Q: A lone phenylalanine is the only aromatic residue at this site on sorbitol dehydrogenase from Chloroflexota, where helices flank a strand. A 63-residue minibinder is designed against it.

The target is: MDILVNNAGVIVVSPIEDVTPEDWDLIFDVNAKGLFFLSQIACVPMRKQSSGKIINMASGAGRTGDAYAAAYSASKATVMSITRCFAMAMGAYNVNVNGIAPGIVRTPFWDKLDDEFAQIFGNDPGDRWNEIAENVVLGRPGVAEDVVPMAIFLAGSGSDYITGQTYNVEGGIVMS

The starting binder is: MTVEELEELLDGDPDVTEEEEEEAEEEAEEMAELYDNPYLEYEYAAARDEDGNPRHIVNVSPK

This is the structural model for those sequences.
């Protein structure tokens, strides 16, 4: 195995007082625990061959937080810490471990969010998307095509001196 | 992001052999067996880098 992309993410939208232990467990089991143990599995052959690239999908919410996605935001901050830990452990074996923190990106994931926000606030689907998108410095929300080139760079030889880093791809919403 | 998007940008050269694709599939299946999670989908690809070396890719995504 030469490249592992940990691209799974589950979100539950709710006010912080409504976060349940069950939703917390689901979010962390997928976003953090799954990522950790799949990376551990991938590290076995990568250590043996002294080569590999692991790319972990974090989120801008993991840097800033979000009052309506607290468990998700915490899980994505945890991904950034796991990325550093695996980079430290695997550096001696010529394995790079890095992350990507996307901002607002139109995906099927966001379509579910729009429906959930509409139920919570009594607004029309898409209103929350439009509000957030207006604050993007580059003047538009992202699409998958904005994020994939960073993944390709981190998967290729051009990133051989880069490890333990999480890169923002977010159009100027999050500066860190 | 899908494995097809990664494969296209990693220059998923059609010179990849059927055997190399089967090896990538076996790695993804082994990973799924070692970490069984009903919320995850395991996608696989084989591609060549710019030097012509085969690369096995596993992309873990939500179902």

What are the answers based on?

A: All structures and outcomes here are computed, not measured.

Q: Binder Glu27 rests against target Met1 and hydrogen-bonds to its backbone. Is the E27D variant a tighter or looser binder than the start?

A: Tighter, by prediction, so E27D is carried forward. Aspartate keeps both interactions. Its shorter side chain may hold the bond with less flexibility, though the contacts don't explain the gain.

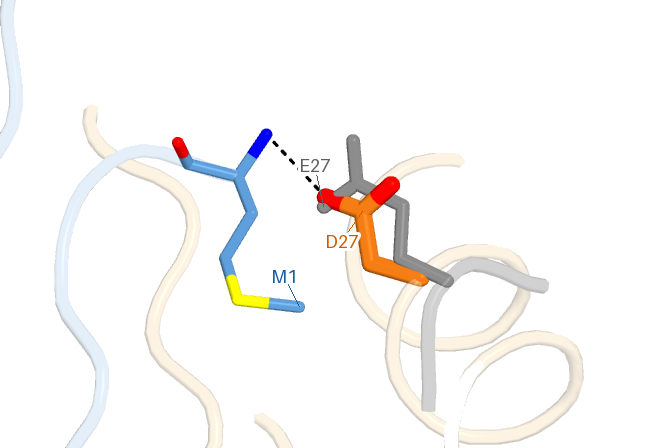
E27D beside target Met1, with the old side chain gray, the new one orange and target residues blue. Throughout, dashed lines are the polar contacts of just the one model drawn; some don't hold up in repeat predictions, and the text doesn't count them.

Q: Binder Arg55 lies against target Asp2. Does R55K make a better binder than the best design so far?

A: No, they are predicted to be on par, so arginine stays. Lysine also touches Asp2, and either long, positive side chain seems to serve.

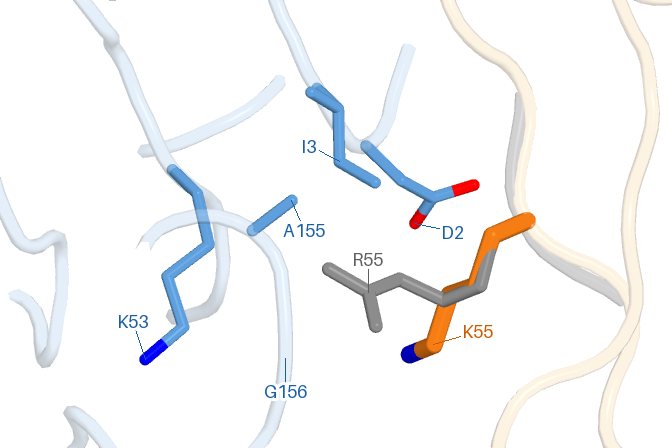
R55K with target Asp2, Ile3 and Ala155.

Q: Binder Tyr42 contacts target Leu38, and binder Asn59 contacts target Val5. Do Y42S and N59W together favour binding?

A: They are predicted to disfavour it and are discarded. Trp59 reaches target Val5 and Asn7, but Ser42 has no lasting contact. Uncovering the hydrophobic Leu38 may be the cost, though the substitutions aren't separated.

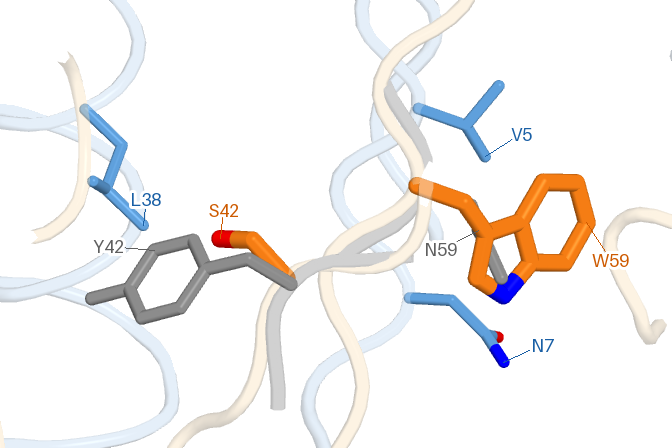
N59W and Y42S with target Val5, Asn7 and Leu38.

Q: Binder Glu50 hydrogen-bonds to target Ser157. Is the interaction likely to be reinforced by E50P with N59I, again beside target Val5?

A: No, it is likely left as is, and neither is kept. Pro50 gives up the bond, while Ile59 still meets Val5. That loop bond appears dispensable, unless the two effects cancel.

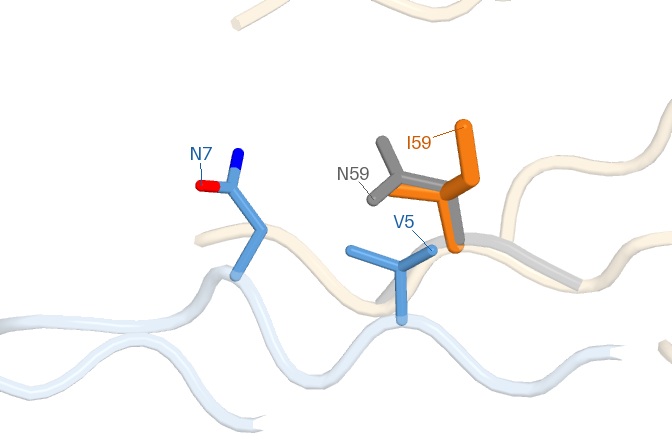
N59I with target Val5 and Asn7.

Q: Binder Val58 pairs its backbone with target Ile3 and Val5, and its side chain touches target Met1 and Leu4. Binder Asp27 bonds to that same Met1. What do D27A and V58L do to affinity?

A: They lower predicted affinity sharply and are rejected. No reliable bound arrangement emerges, so new contacts can't be read. Alanine cannot make the side-chain bond, and leucine may fit the strand poorly. Either could be responsible.

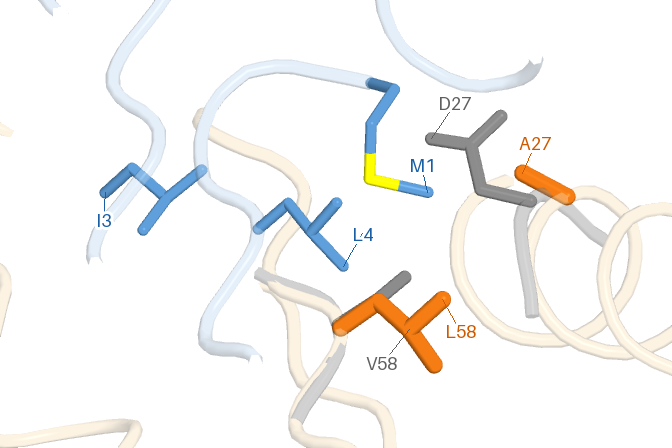
V58L and D27A with target Met1, Ile3 and Leu4.

Q: Binder Met31 nestles among target Met1, Leu4, Leu38, Ile41 and Ala42. With M31F, does binding drop?

A: Yes, predicted binding drops, so methionine stays. Phenylalanine touches the same residues, but a rigid ring probably adapts to this hollow less well than a flexible chain.

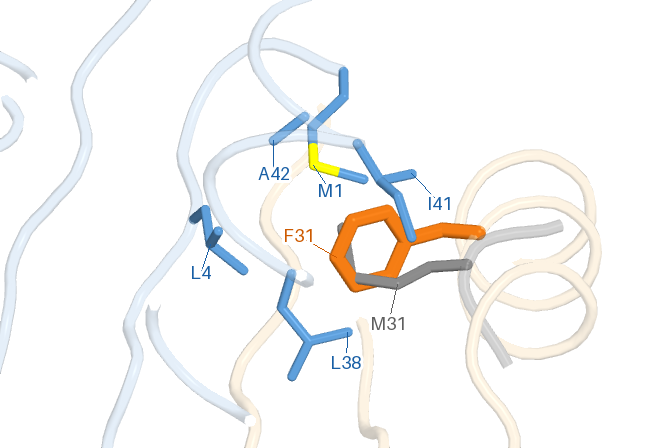
M31F among target Met1, Leu4, Leu38, Ile41 and Ala42.

Q: Back at binder Asn59, against target Val5, is N59Y alone tighter or looser?

A: Neither. Predicted affinity matches the best design so far, which stands. Tyrosine adds a hydrogen bond to target Asn7, while binder Met1 loses its own bond there, so this may be an even trade.

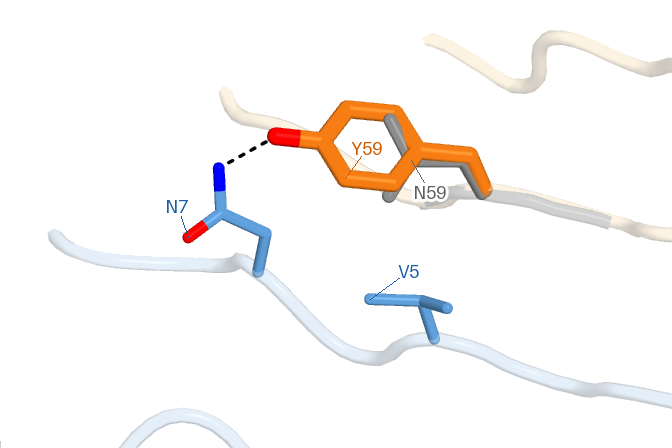
N59Y with target Val5 and Asn7.

Q: Binder Tyr35 covers target Gly34, Phe37 and Leu38, and binder Tyr39 covers target Leu26 and Val30. Do Y35F and Y39N make a better binder?

A: No, a far poorer one in the prediction, and both are set aside. Each keeps its neighbours, and Asn39 even hydrogen-bonds to target Asp29, so the contacts don't account for the fall. The missing hydroxyl at 35 or the shorter side chain at 39 could matter.

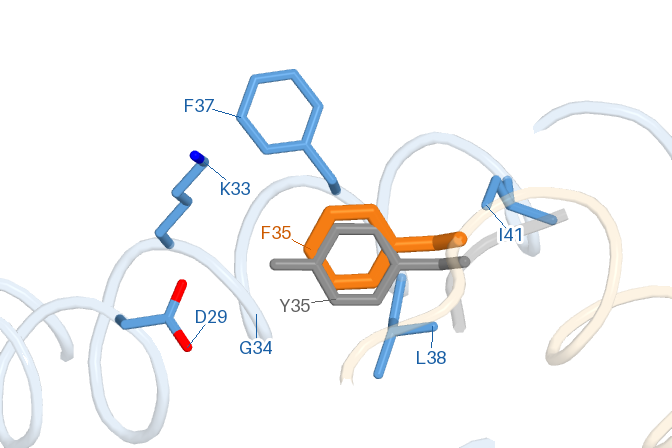
Y35F with target Gly34, Phe37 and Leu38.

Q: Binder Glu5 touches target Ala144 and Val148. Binder Val60 touches target Leu38 and pairs with the backbone of target Val5, Asn7 and Ala8. Do E5I and V60F favour binding?

A: They are predicted to disfavour it, so neither stays. Ile5 only grazes Val148. Phe60 gains target Leu4 but loses the Ala8 bond, and binder Tyr42 leaves Leu38. The ring may be crowding the interface, though E5I could contribute.

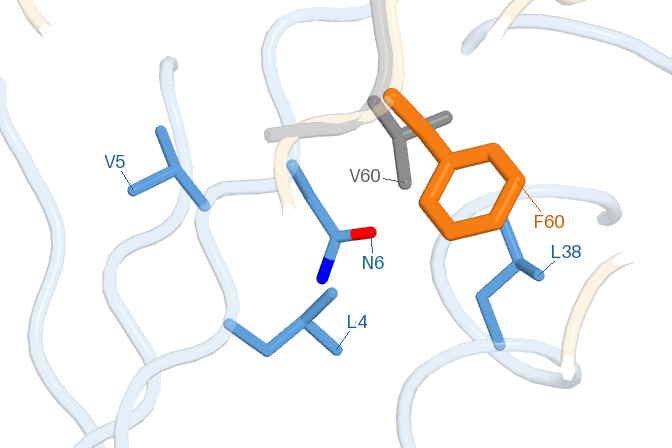
V60F with target Leu4, Val5 and Leu38.

Q: Binder Asp27 and Val58 both still meet target Met1, with Val58 also on target Leu4. Are D27E and V58L likely to reinforce the interaction?

A: No, they likely undermine it severely and are rejected. Again no dependable complex is predicted. Glu27 is accommodated in the starting design, and this variant differs from that only by V58L, which implicates leucine. Valine, branched close to the backbone, probably suits both the strand and the available space.

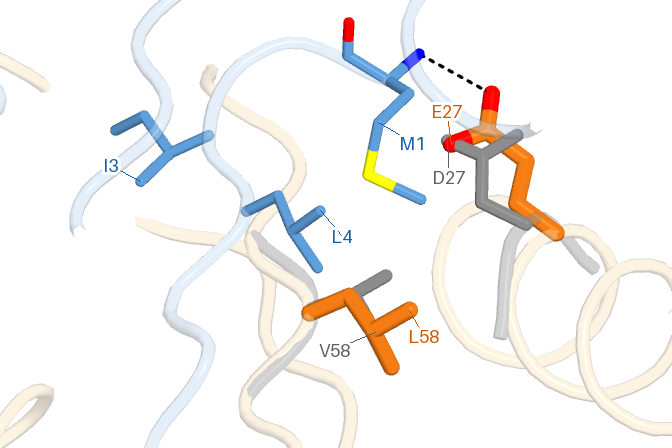
V58L and D27E with target Met1, Ile3 and Leu4.

Q: Binder Leu9 sits on target Ile152, and binder Leu34 on target Ile41. What do L9N and L34F do to affinity?

A: They lower it in the prediction, and both leucines stay. Asn9 still touches Ile152, a polar group on a greasy surface. Phe34 adds target Phe37, but binder Tyr35 loses that contact. Either change could be costly.

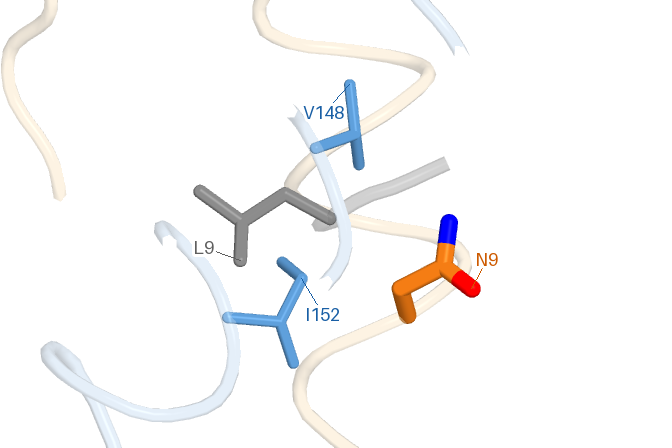
L9N with target Val148 and Ile152, the old binder overlaid on the new pose.

Q: The binder's own Met1 touches target Val5, Asn7 and Ala151, with a backbone hydrogen bond to Asn7. With M1F, does binding drop?

A: Yes, it is predicted to drop, so methionine remains. The ring meets target Val5, Val148 and Ala151 but lets go of Asn7. Its bulk may shift the end of the binder.

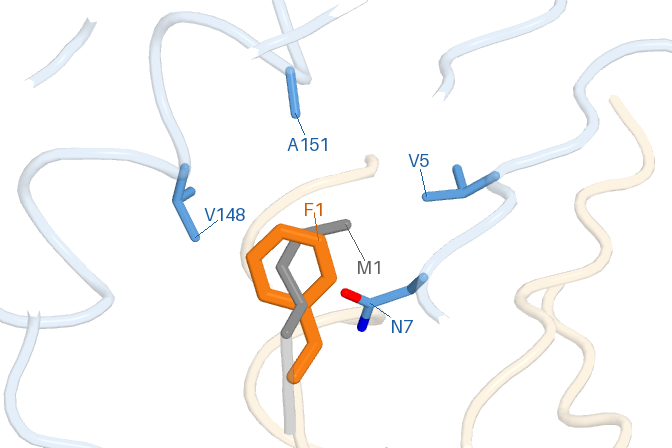
M1F with target Val5, Asn7, Val148 and Ala151.

Q: Binder Glu50 still bonds to target Ser157. Is E50D tighter or looser?

A: Neither, by prediction, so glutamate stays. Aspartate retains the bond, and a salt bridge appears between binder Arg55 and target Asp2 without evident benefit. Along with the proline variant, this suggests position 50 is permissive.

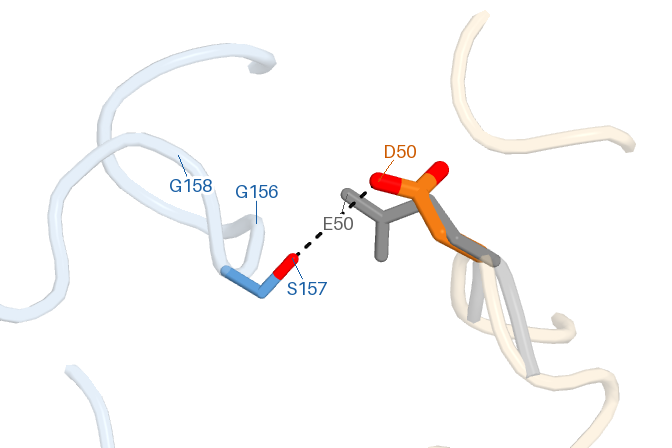
E50D with target Gly156, Ser157 and Gly158.

Q: Binder Tyr39 lies over target Leu26 and Val30. Does Y39R make a better binder?

A: No, the two are modelled as on par, and tyrosine is retained. Arginine keeps both contacts and forms a salt bridge with target Asp29. Its long chain can apparently stand in for the ring, while an exposed charge pair may add little.

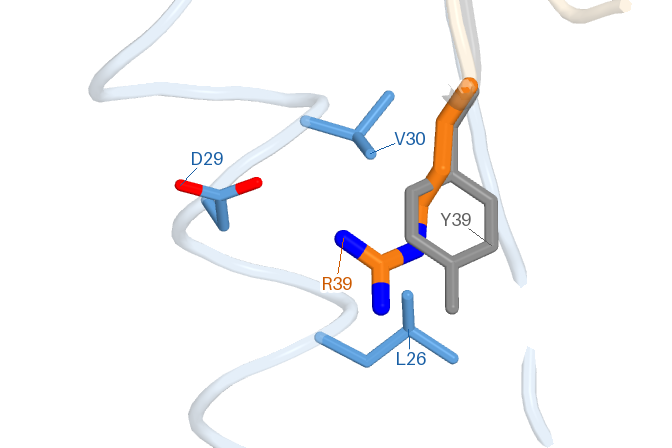
Y39R with target Leu26, Asp29 and Val30.

Q: Binder Tyr42 touches target Leu38, and binder His56 makes backbone bonds with target Asp2 and Ile3. Do Y42L and H56Y favour binding?

A: They are predicted to favour it, and both join E27D in the best design so far. Leu42 keeps the Leu38 contact that serine loses, and Tyr56 keeps the backbone bonds. Leucine may fit more snugly, or tyrosine may steady the strand, but neither can be credited alone.

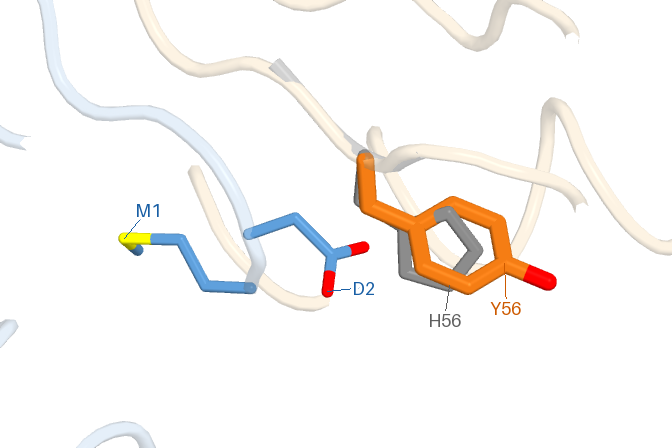
H56Y with target Met1 and Asp2.

Q: Binder Tyr35 covers target Gly34, Phe37 and Leu38. Binder Arg55 now touches target Asp2 and Ile3 and bonds to the backbone of target Ala155. Are Y35N and R55N likely to reinforce the interaction?

A: No, they likely undermine it and are left out. Asn35 retains only Leu38, and Asn55 only Ile3. Both asparagines seem too short to span the former partners.

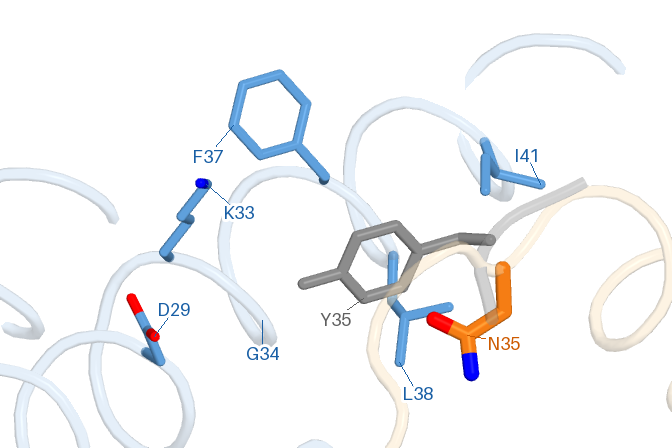
Y35N with target Gly34, Phe37 and Leu38.

Q: Binder Glu25 has no consistent target contact, and binder Pro62 rests on target Ala8. What do E25R and P62A do to affinity?

A: They raise predicted affinity and are both kept. Arg25 also stays clear of the target, and Ala62 merely brushes target Ala8, Gly9, Val10 and Val30, so contacts don't explain the gain. Arginine might ease repulsion in a very acidic helix, or alanine might relax the strand's end.

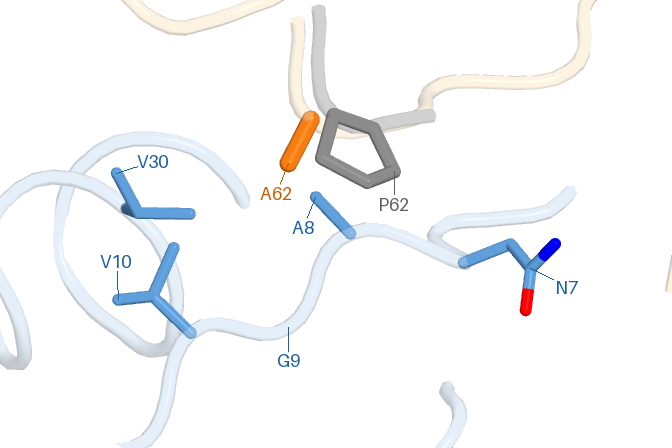
P62A with target Ala8, Gly9, Val10 and Val30.

Q: Which design is best overall?

A: The one combining E25R, E27D, Y42L, H56Y and P62A. It is predicted to bind far better than the start, with a confidently modelled interface.

Its sequence is: MTVEELEELLDGDPDVTEEEEEEAREDAEEMAELYDNPYLELEYAAARDEDGNPRYIVNVSAK

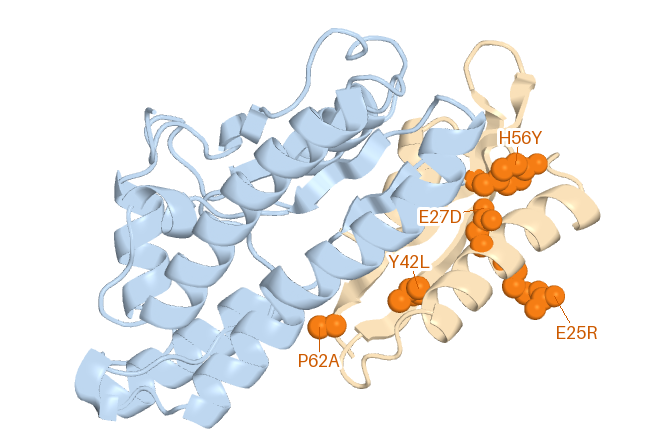
The final complex, target pale blue and binder pale orange, with side chains that differ from the start as orange spheres.

Q: What does this target want from a binder?

A: The predictions favour a strand whose backbone, at binder positions 56, 58 and 60, pairs with the target between Asp2 and Ala8, with compact valines at 58 and 60. Around it, they favour flexible methionines at binder positions 1 and 31, aspartate at 27 for target Met1, and leucine at 42 for target Leu38, together with Tyr56. The best design also keeps binder Leu9 on target Ile152, Leu34 on target Ile41 and Tyr35 over target Phe37, although these are only ever changed in pairs. Long side chains suit binder positions 39 and 55, while 50 and 59 look tolerant.

The predictions argue most strongly against leucine at 58. They also discourage phenylalanine at 1, 31 and probably 60, and small polar residues on hydrophobic patches. An extra hydrogen bond or salt bridge does not by itself promise a predicted gain.